# Reshaping a minibinder against an HhH-GPD protein

A phenylalanine on a target helix, surrounded by nonpolar binder side chains, marks this site on an HhH-GPD domain-containing protein from leotiomyceta. Nothing here has been made or assayed; all structures and binding effects are predictions.

Target: MAVRRSSRQAIQATQTPTSKARATIKQRDKKAQVSSEIKDPNATRSQKFERWKTDSQNSPFPKHTRPTPEECKVAYDWLDERHASDIEEELKDPDIPETIPNVLDAIVVALLSAATSWSNCKRAMASMRQNYGSVYAYDEIMRRGREELQETIRCGGLHVRKSKLIFEMLGQVEDRNGKGNWDLNYLFNMSDEEAMKELLKYKGIGPKCAFVVMNWCLKREGFTVDTHVYRLAKLWGWTPESATREKTQAHLEHRIPSELKFRLHFLMIQHGRKCEYCRGGSKSQEPCEVARLLKGKE

Starting binder, 85 residues: MLSAAEISLMFTIAIRIFDRFSFVDPRAFNRVKRRLERARDRGGDFRALRRILTDFFFSDDDGDGFNNEFAVEFLLNRLLRLVRR

Computed backbone of the complex, before any changes:
């Protein structure tokens, strides 16, 4: 009795909040998350310090205590103020979603995109929006049955296989979470290994699909030491002068707080390309402001 | 246009990503990682990187059935954004 009298404005799927509202991916939002940790400093700061302390002991330079979390934050805030707009512009891509905030939604899009073009995937998604009101209307999709999903996504190709995979996935989620509970976002709080293993528990999700979800939704790229970051680390005293690139990579991976790694990587590269003092082949005699701040200048 | 340093960084980031998740399928992921390492060390270009990723996502050996043009293009565009800033 599809006519729900609900009744009123029944909001299905609990309006899985926002899965569709991909607000602009915000590197600043990740910074804001770091900044909001400052808004609640006693509890969050203490937890972050203990995690940092543990990670730091695994560095190839255990006696080299820099960067400290505070130094990372100082550099992050300074660099972000100067370079954020350049980075945000480069990360925009109107043809490829920057992120999907809900894990199950990302899984469903990944399944729809399998063995087809992105154009065909978008066509199937549009058909689902027309037929169900949303690609992510999981309660309605389950209620109306697999054969209806199969026909709804026919335009995207491989509709028999995809409808079966999606229904199996949704059924497994309900089996584990309870009927109507589509929330897999607890994966954001897991380590990479734990999150990947959790995804692989679902029949129909293999290593490639899980790999895509990990990188697209959970953004687990981390921090990478390139030639700019390598030079800046030495220039700022974050590594010993003797550090090789490989040991620099390992050291910074252990010293830089996890929540800063992704965006700080971009910010350092931008700065190392532009700053007259910090760039390769620098001819500047005066340290830039951030270099002075990090060298213990006032 | 990508410089040799930018392309080398794209390979390096991809190598790290496949290394981080190699526990999932060590044989397949380490094979891709080693292939990426060799291509980077030989000065491989963007086409070499795309080919290696395409071979991984279009392989039919894992029972996943996940041939995905989007996955290849998403990862390449992500790597490109990470290095072009």
């Amino acid at each position: 009795m599809a006519v729900r009298r609900s009744s009123r404005q029944a909001i299905q799927a609990t309006q899985t909040p926002t899965s569709k509202a991909r607000a602009t991916i915000k590197q600043r939002d990740k910074k804001a998350q770091v900044s909001s940790e400052i808004k609640d400093p006693n509890a969050t700061r203490s937890q972050k310090f203990e995690r940092w302390k543990t990670d730091s002991q695994n560095s190839p330079f255990p006696k080299h205590t820099r960067p400290t979390p505070e130094e990372c934050k100082v550099a992050y805030d300074w660099l972000d103020e100067r370079h954020a707009s350049d980075i945000e512009e480069e990360l925009k891509d109107p043809d490829i979603p920057e992120t999907i905030p809900n894990v199950l939604d990302a899984i469903v899009v990944a399944l729809l995109s399998a063995a087809t073009s992105w154009s065909n995937c978008k066509r199937a998604m549009a058909s689902m929006r027309q037929n169900y009101g949303s690609v992510y209307a999981y309660d309605e999709i389950m209620r109306r049955g697999r054969e209806e999903l199969q026909e709804t996504i026919r335009c995207g190709g491989l509709h028999v296989r995809k409808s079966k995979l999606i229904f199996e996935m949704l059924g497994q989620v309900e089996d584990r979470n309870g009927k109507g509970n589509w929330d897999l976002n607890y994966l954001f709080n897991m380590s990479d290994e734990e999150a990947m293993k959790e995804l692989l528990k679902y029949k129909g999700i293999g290593p490639k699909c899980a790999f895509v979800v990990m990188n697209w939704c959970l953004k687990r790229e981390g921090f990478t030491v390139d030639t700019h970051v390598y030079r800046l680390a030495k220039l700022w005293g974050w590594t010993p002068e003797s550090a090789t690139r490989e040991k620099t990579q390992a050291h910074l991976e252990h010293r830089i707080p996890s929540e800063l790694k992704f965006r700080l990587h971009f910010l350092m590269i931008q700065h190392g390309r532009k700053c007259e003092y910090c760039r390769g082949g620098s001819k500047s005699q005066e340290p830039c402001e951030v270099a002075r701040l990090l060298k213990g200048k006032e | 246009m990508l410089s040799a340093a930018e392309i080398s960084l794209m390979f390096t980031i991809a190598i790290r990503i496949f290394d981080r998740f190699s526990f999932v399928d060590p044989r397949a992921f380490n094979r891709v990682k080693r292939r990426l390492e060799r291509a980077r060390d030989r000065g491989g270009d963007f086409r070499a990187l795309r080919r290696i990723l395409t071979d991984f996502f279009f392989s039919d050996d894992d029972g996943d059935g996940f041939n995905n043009e989007f996955a290849v293009e998403f990862l390449l565009n992500r790597l490109l954004r990470l290095v072009r800033r």

That phenylalanine is the target's Phe211. Each mutant is built on the current lead, initially the starting binder, and compared with it.

## p.Leu9Arg/p.Phe21Met

Q: What do these helix 1 replacements do?

A: The mutant comes out ahead in the prediction and becomes the current lead. Arg9 gives up leucine's contact with target Asp226. Met21 keeps target Asp192, Phe211 and Met214 but leaves Met196 and Arg220. Flexible methionine may fit better than a rigid ring, though the pose shifts and neither replacement is tested alone.

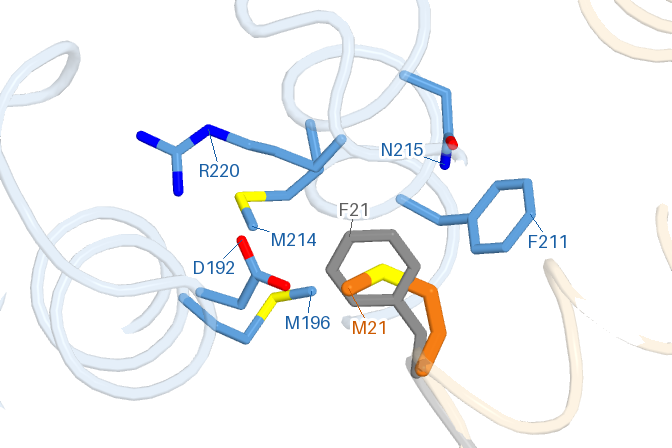
p.Phe21Met near target Asp192, Phe211 and Met214, with the old side chain gray, the new orange and target residues blue. The close-ups each come from a single predicted structure, whose polar contacts are dashed; the text counts only contacts that most of the models share.

## p.Arg16Ser/p.Arg78Tyr

Q: What happens when helices 1 and 4 each lose an arginine?

A: Predicted binding is much weaker. Ser16 loses the salt bridge to target Glu253. Tyr78 rests against target Lys219, whereas arginine paired with Glu98 and Glu221. Losing charge pairs without compensation is a plausible cause, and the mutant is dropped.

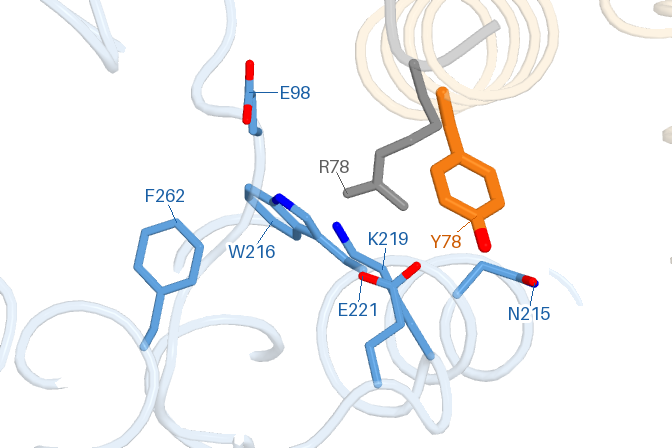
p.Arg78Tyr with target Glu98, Lys219 and Glu221.

## p.Asn67Met/p.Val83Ala

Q: How do these loop and helix 4 replacements fare?

A: The pair underperforms in silico and is set aside. Met67 retains the backbone hydrogen bond to target Ala115, and neither residue at binder position 83 steadily touches the target. The pose moves, but the local contacts do not explain the decline.

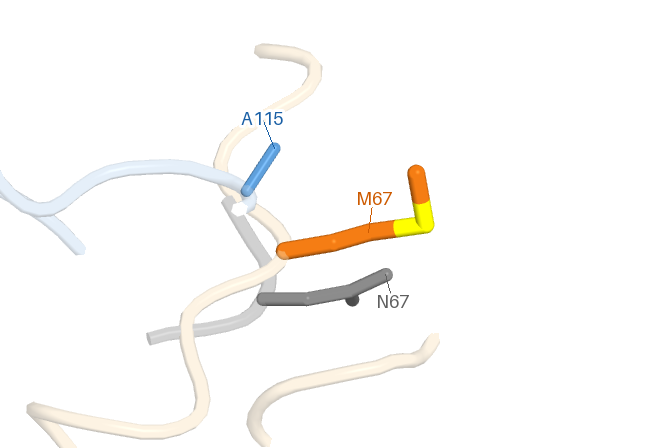
p.Asn67Met beside target Ala115.

## p.Asn67His/p.Phe70Gly

Q: What about histidine in the loop and glycine in helix 4?

A: Together they are predicted to be harmful, so the current lead stays. His67 preserves the backbone bond to target Ala115. Phe70 lay against target Ile96, Ser113, Trp118, Val212 and Trp216, while glycine only grazes the tryptophans. Emptying that space probably hurts, and glycine may also loosen the helix.

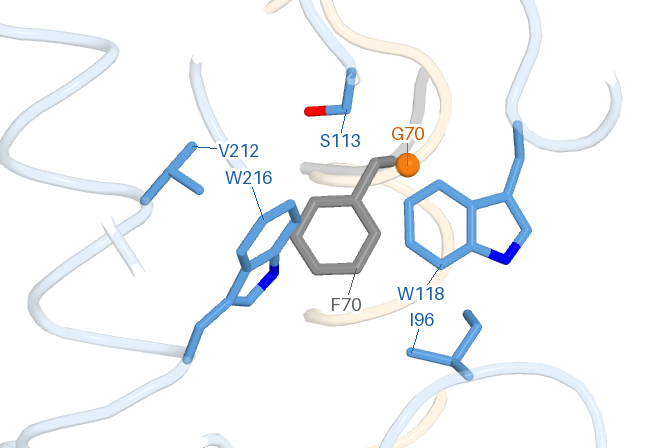
p.Phe70Gly with target Ile96, Trp118 and Trp216.

## p.Phe66Gln

Q: What follows from making this loop residue polar?

A: This is predicted to weaken binding and is discarded. Phe66 touched target Ala114, Lys208 and Cys209; glutamine keeps only Ala114. An amide seems a poor substitute for a ring against these small side chains and lysine's hydrocarbon stem.

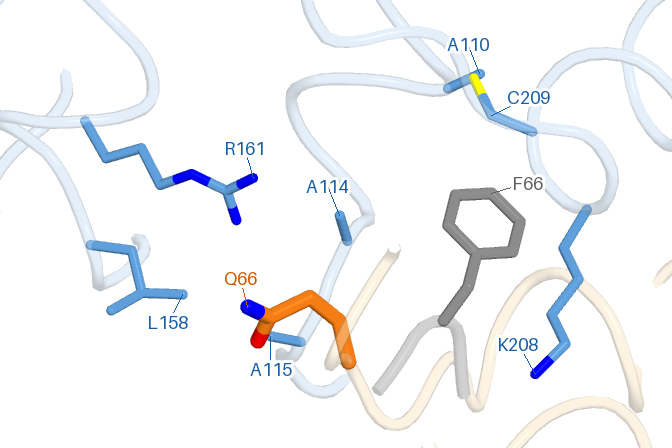
p.Phe66Gln near target Ala114, Lys208 and Cys209.

## p.Asn68Ser

Q: How does a shorter polar residue do just before helix 4?

A: It outperforms asparagine in silico, giving a new current lead. Both residues hydrogen-bond to target Ser113. With serine, binder Phe66 gains contact with target Ala110 and a backbone bond to Ala115, suggesting that the smaller side chain lets the loop settle more snugly.

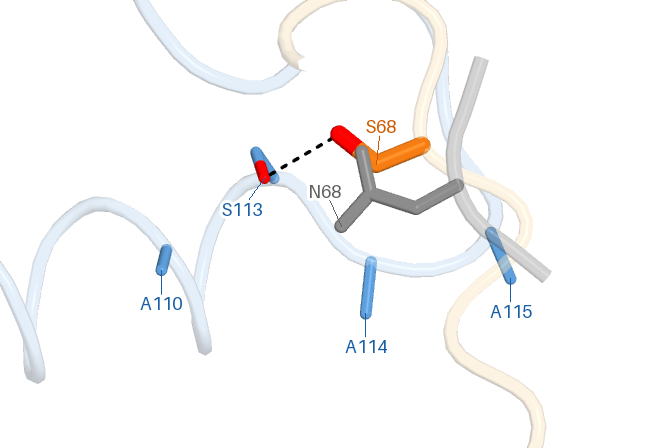
p.Asn68Ser with target Ala110, Ser113 and Ala115.

## p.Leu82Ile

Q: What does swapping isomers near the end of helix 4 do?

A: Predicted binding is essentially unchanged, and leucine stays. Ile82 sits against target Glu221 and Thr224, where leucine only brushed Glu221, His265 and Phe266. Binder Phe70 meanwhile loses target Ile96, so the differences may cancel.

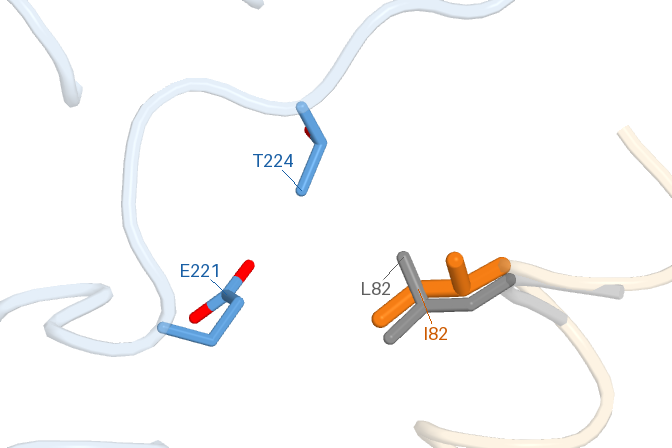
p.Leu82Ile near target Glu221 and Thr224, with the old binder overlaid on the new pose.

## p.Met21Tyr/p.Ser68Asn

Q: What if position 21 turns aromatic while 68 reverts?

A: The mutant comes out far behind in the prediction and is abandoned. Tyr21 adds contacts with target Asp192 and Met196 and a hydrogen bond to the Arg220 backbone. Asn68 still bonds to target Ser113, but binder Phe66 loses its backbone bond to Ala115. Given the earlier single replacement, the reversion probably contributes; tyrosine's share is unknown.

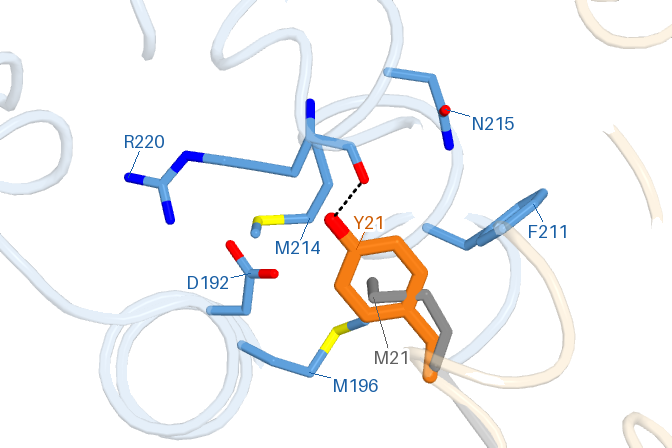
p.Met21Tyr near target Asp192, Met196 and Arg220, with the old binder overlaid on the new pose.

## p.Arg20Ile/p.Phe74Tyr

Q: How does this pairing across helices 1 and 4 fare?

A: Predicted binding is weaker, and neither replacement is kept. Ile20 forfeits arginine's salt bridge to target Asp192 and its hydrogen bond to the Arg220 backbone. Tyr74 retains target Asn215 and Trp216 and adds Ile96, making position 20 the likelier source of the loss.

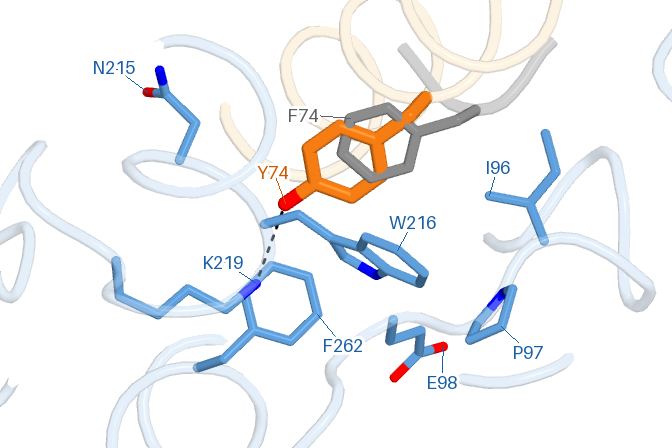
p.Phe74Tyr with target Ile96, Asn215 and Trp216.

## p.Ser68Pro/p.Arg78Gln

Q: What do proline in the loop and glutamine in helix 4 bring?

A: They are predicted to be very harmful and are not retained. Pro68 loses the hydrogen bond to target Ser113, and the neighboring backbone bonds to Ala115 vanish, perhaps because proline constrains the loop. Gln78 makes no lasting contact, leaving the lost salt bridge to target Glu221 unreplaced.

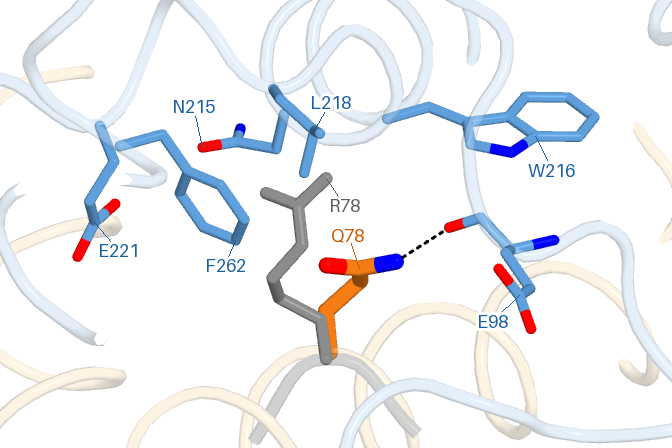
p.Arg78Gln with target Glu98, Asn215 and Glu221.

## p.Phe18Leu/p.Ala71Asn

Q: What if position 18 in helix 1 shrinks while 71 in helix 4 grows?

A: The mutant badly underperforms in silico, leaving the current lead in place. Leu18 still meets target Phe211. Asn71 presses on target Val212, which alanine scarcely reached, and binder Phe57 loses that valine. Polar crowding or the missing aromatic ring could be responsible.

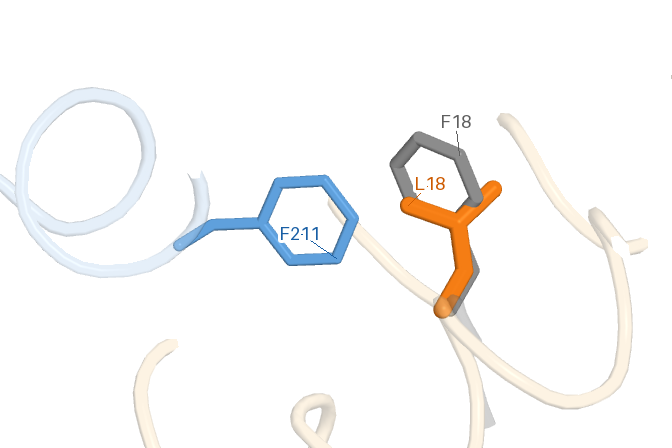
p.Phe18Leu beside target Phe211, with the old binder overlaid on the new pose.

## p.Ile17Arg/p.Arg78Leu

Q: What happens when helix 1 gains an arginine and helix 4 loses one?

A: The combination is predicted to strengthen binding and becomes the current lead. Arg17 keeps isoleucine's contact with target Phe211, adding a hydrogen bond to Asn215 and a salt bridge to Glu221. Leu78 only skims Asn215. Arg17 appears to inherit Arg78's role, which could explain why this mutant differs from those carrying Tyr78 or Gln78.

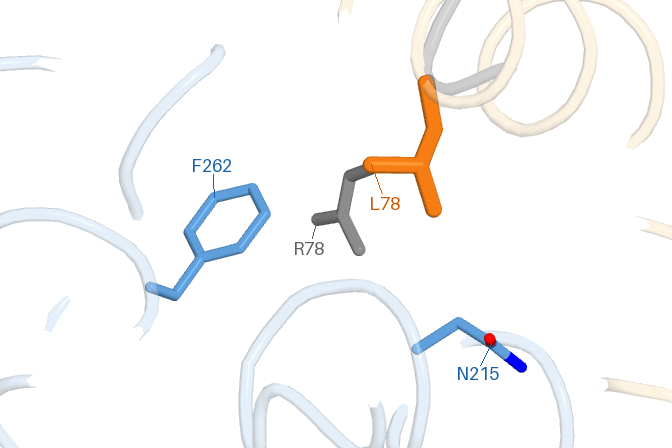
p.Arg78Leu near target Asn215 and Phe262, with the old binder overlaid on the new pose.

## p.Val24Leu/p.Asp25Asn

Q: How do these replacements at the end of helix 1 fare?

A: They are predicted to be helpful, and both carry forward. Valine touched target Met196 and Pro207; Leu24 also reaches Leu200, Ala210 and Phe211. Asn25 stays against Pro207, as aspartate did. Better filling of this hydrophobic patch is plausible, although removing the charge may also matter.

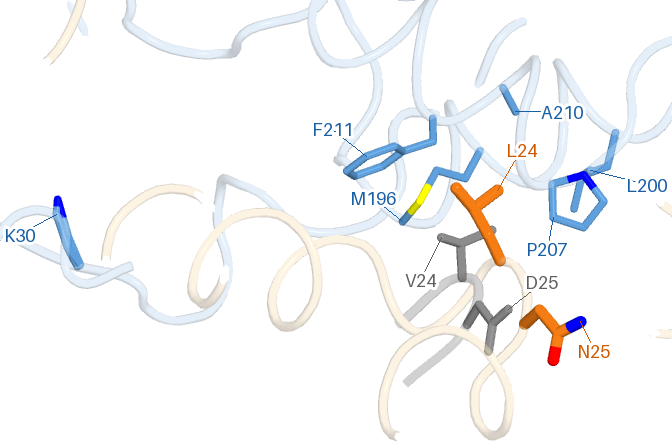
p.Val24Leu/p.Asp25Asn with target Met196, Leu200, Pro207, Ala210 and Phe211.

## p.Arg20Asn/p.Glu69Gln

Q: What comes of neutralizing a charge in each of helices 1 and 4?

A: The mutant comes out behind in the prediction and is dropped. Asn20 loses the salt bridge to target Asp192, and Gln69 has less contact with target Ser117 than glutamate had. As with Ile20, the missing charge pair is a suspect, though neither mutant isolates it.

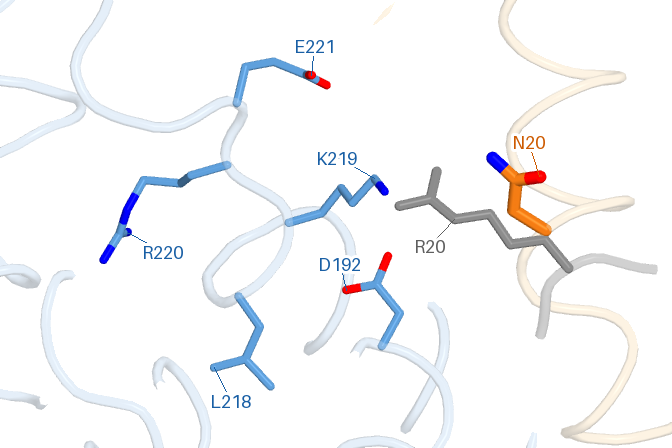
p.Arg20Asn with target Asp192 and Arg220.

## The resulting design

The best design carries p.Leu9Arg/p.Ile17Arg/p.Phe21Met/p.Val24Leu/p.Asp25Asn/p.Asn68Ser/p.Arg78Leu. It comes out far ahead of the starting binder in the prediction, with a confidently modelled interface.

Final binder: MLSAAEISRMFTIAIRRFDRMSFLNPRAFNRVKRRLERARDRGGDFRALRRILTDFFFSDDDGDGFNSEFAVEFLLNLLLRLVRR

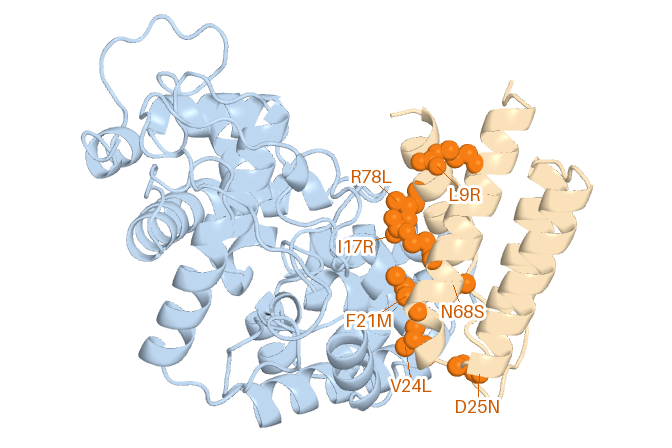
The final complex, with the target pale blue, the binder pale orange and side chains that differ from the start as orange spheres.

## What this target wants

The predictions favor nonpolar cover around target Phe211, supplied by binder Phe18, Met21, Leu24 and Phe57. They also favor aromatic rings at binder positions 66, against target Ala114 and Cys209, and 70, against Trp118 and Trp216.

Among polar contacts, they favor a small serine at binder position 68 facing target Ser113, with the adjacent backbone bonded to Ala115. Binder Arg20 pairs with target Asp192, and Arg17 with Glu221. Target Lys208 is held by binder Ser59, Asp61 and Asp64, which no mutant probes.

The predictions argue against glutamine at binder position 66 and, less certainly because the replacements come in pairs, against glycine at 70, proline at 68, asparagine at 71, or removing an interface arginine without replacing its salt bridge.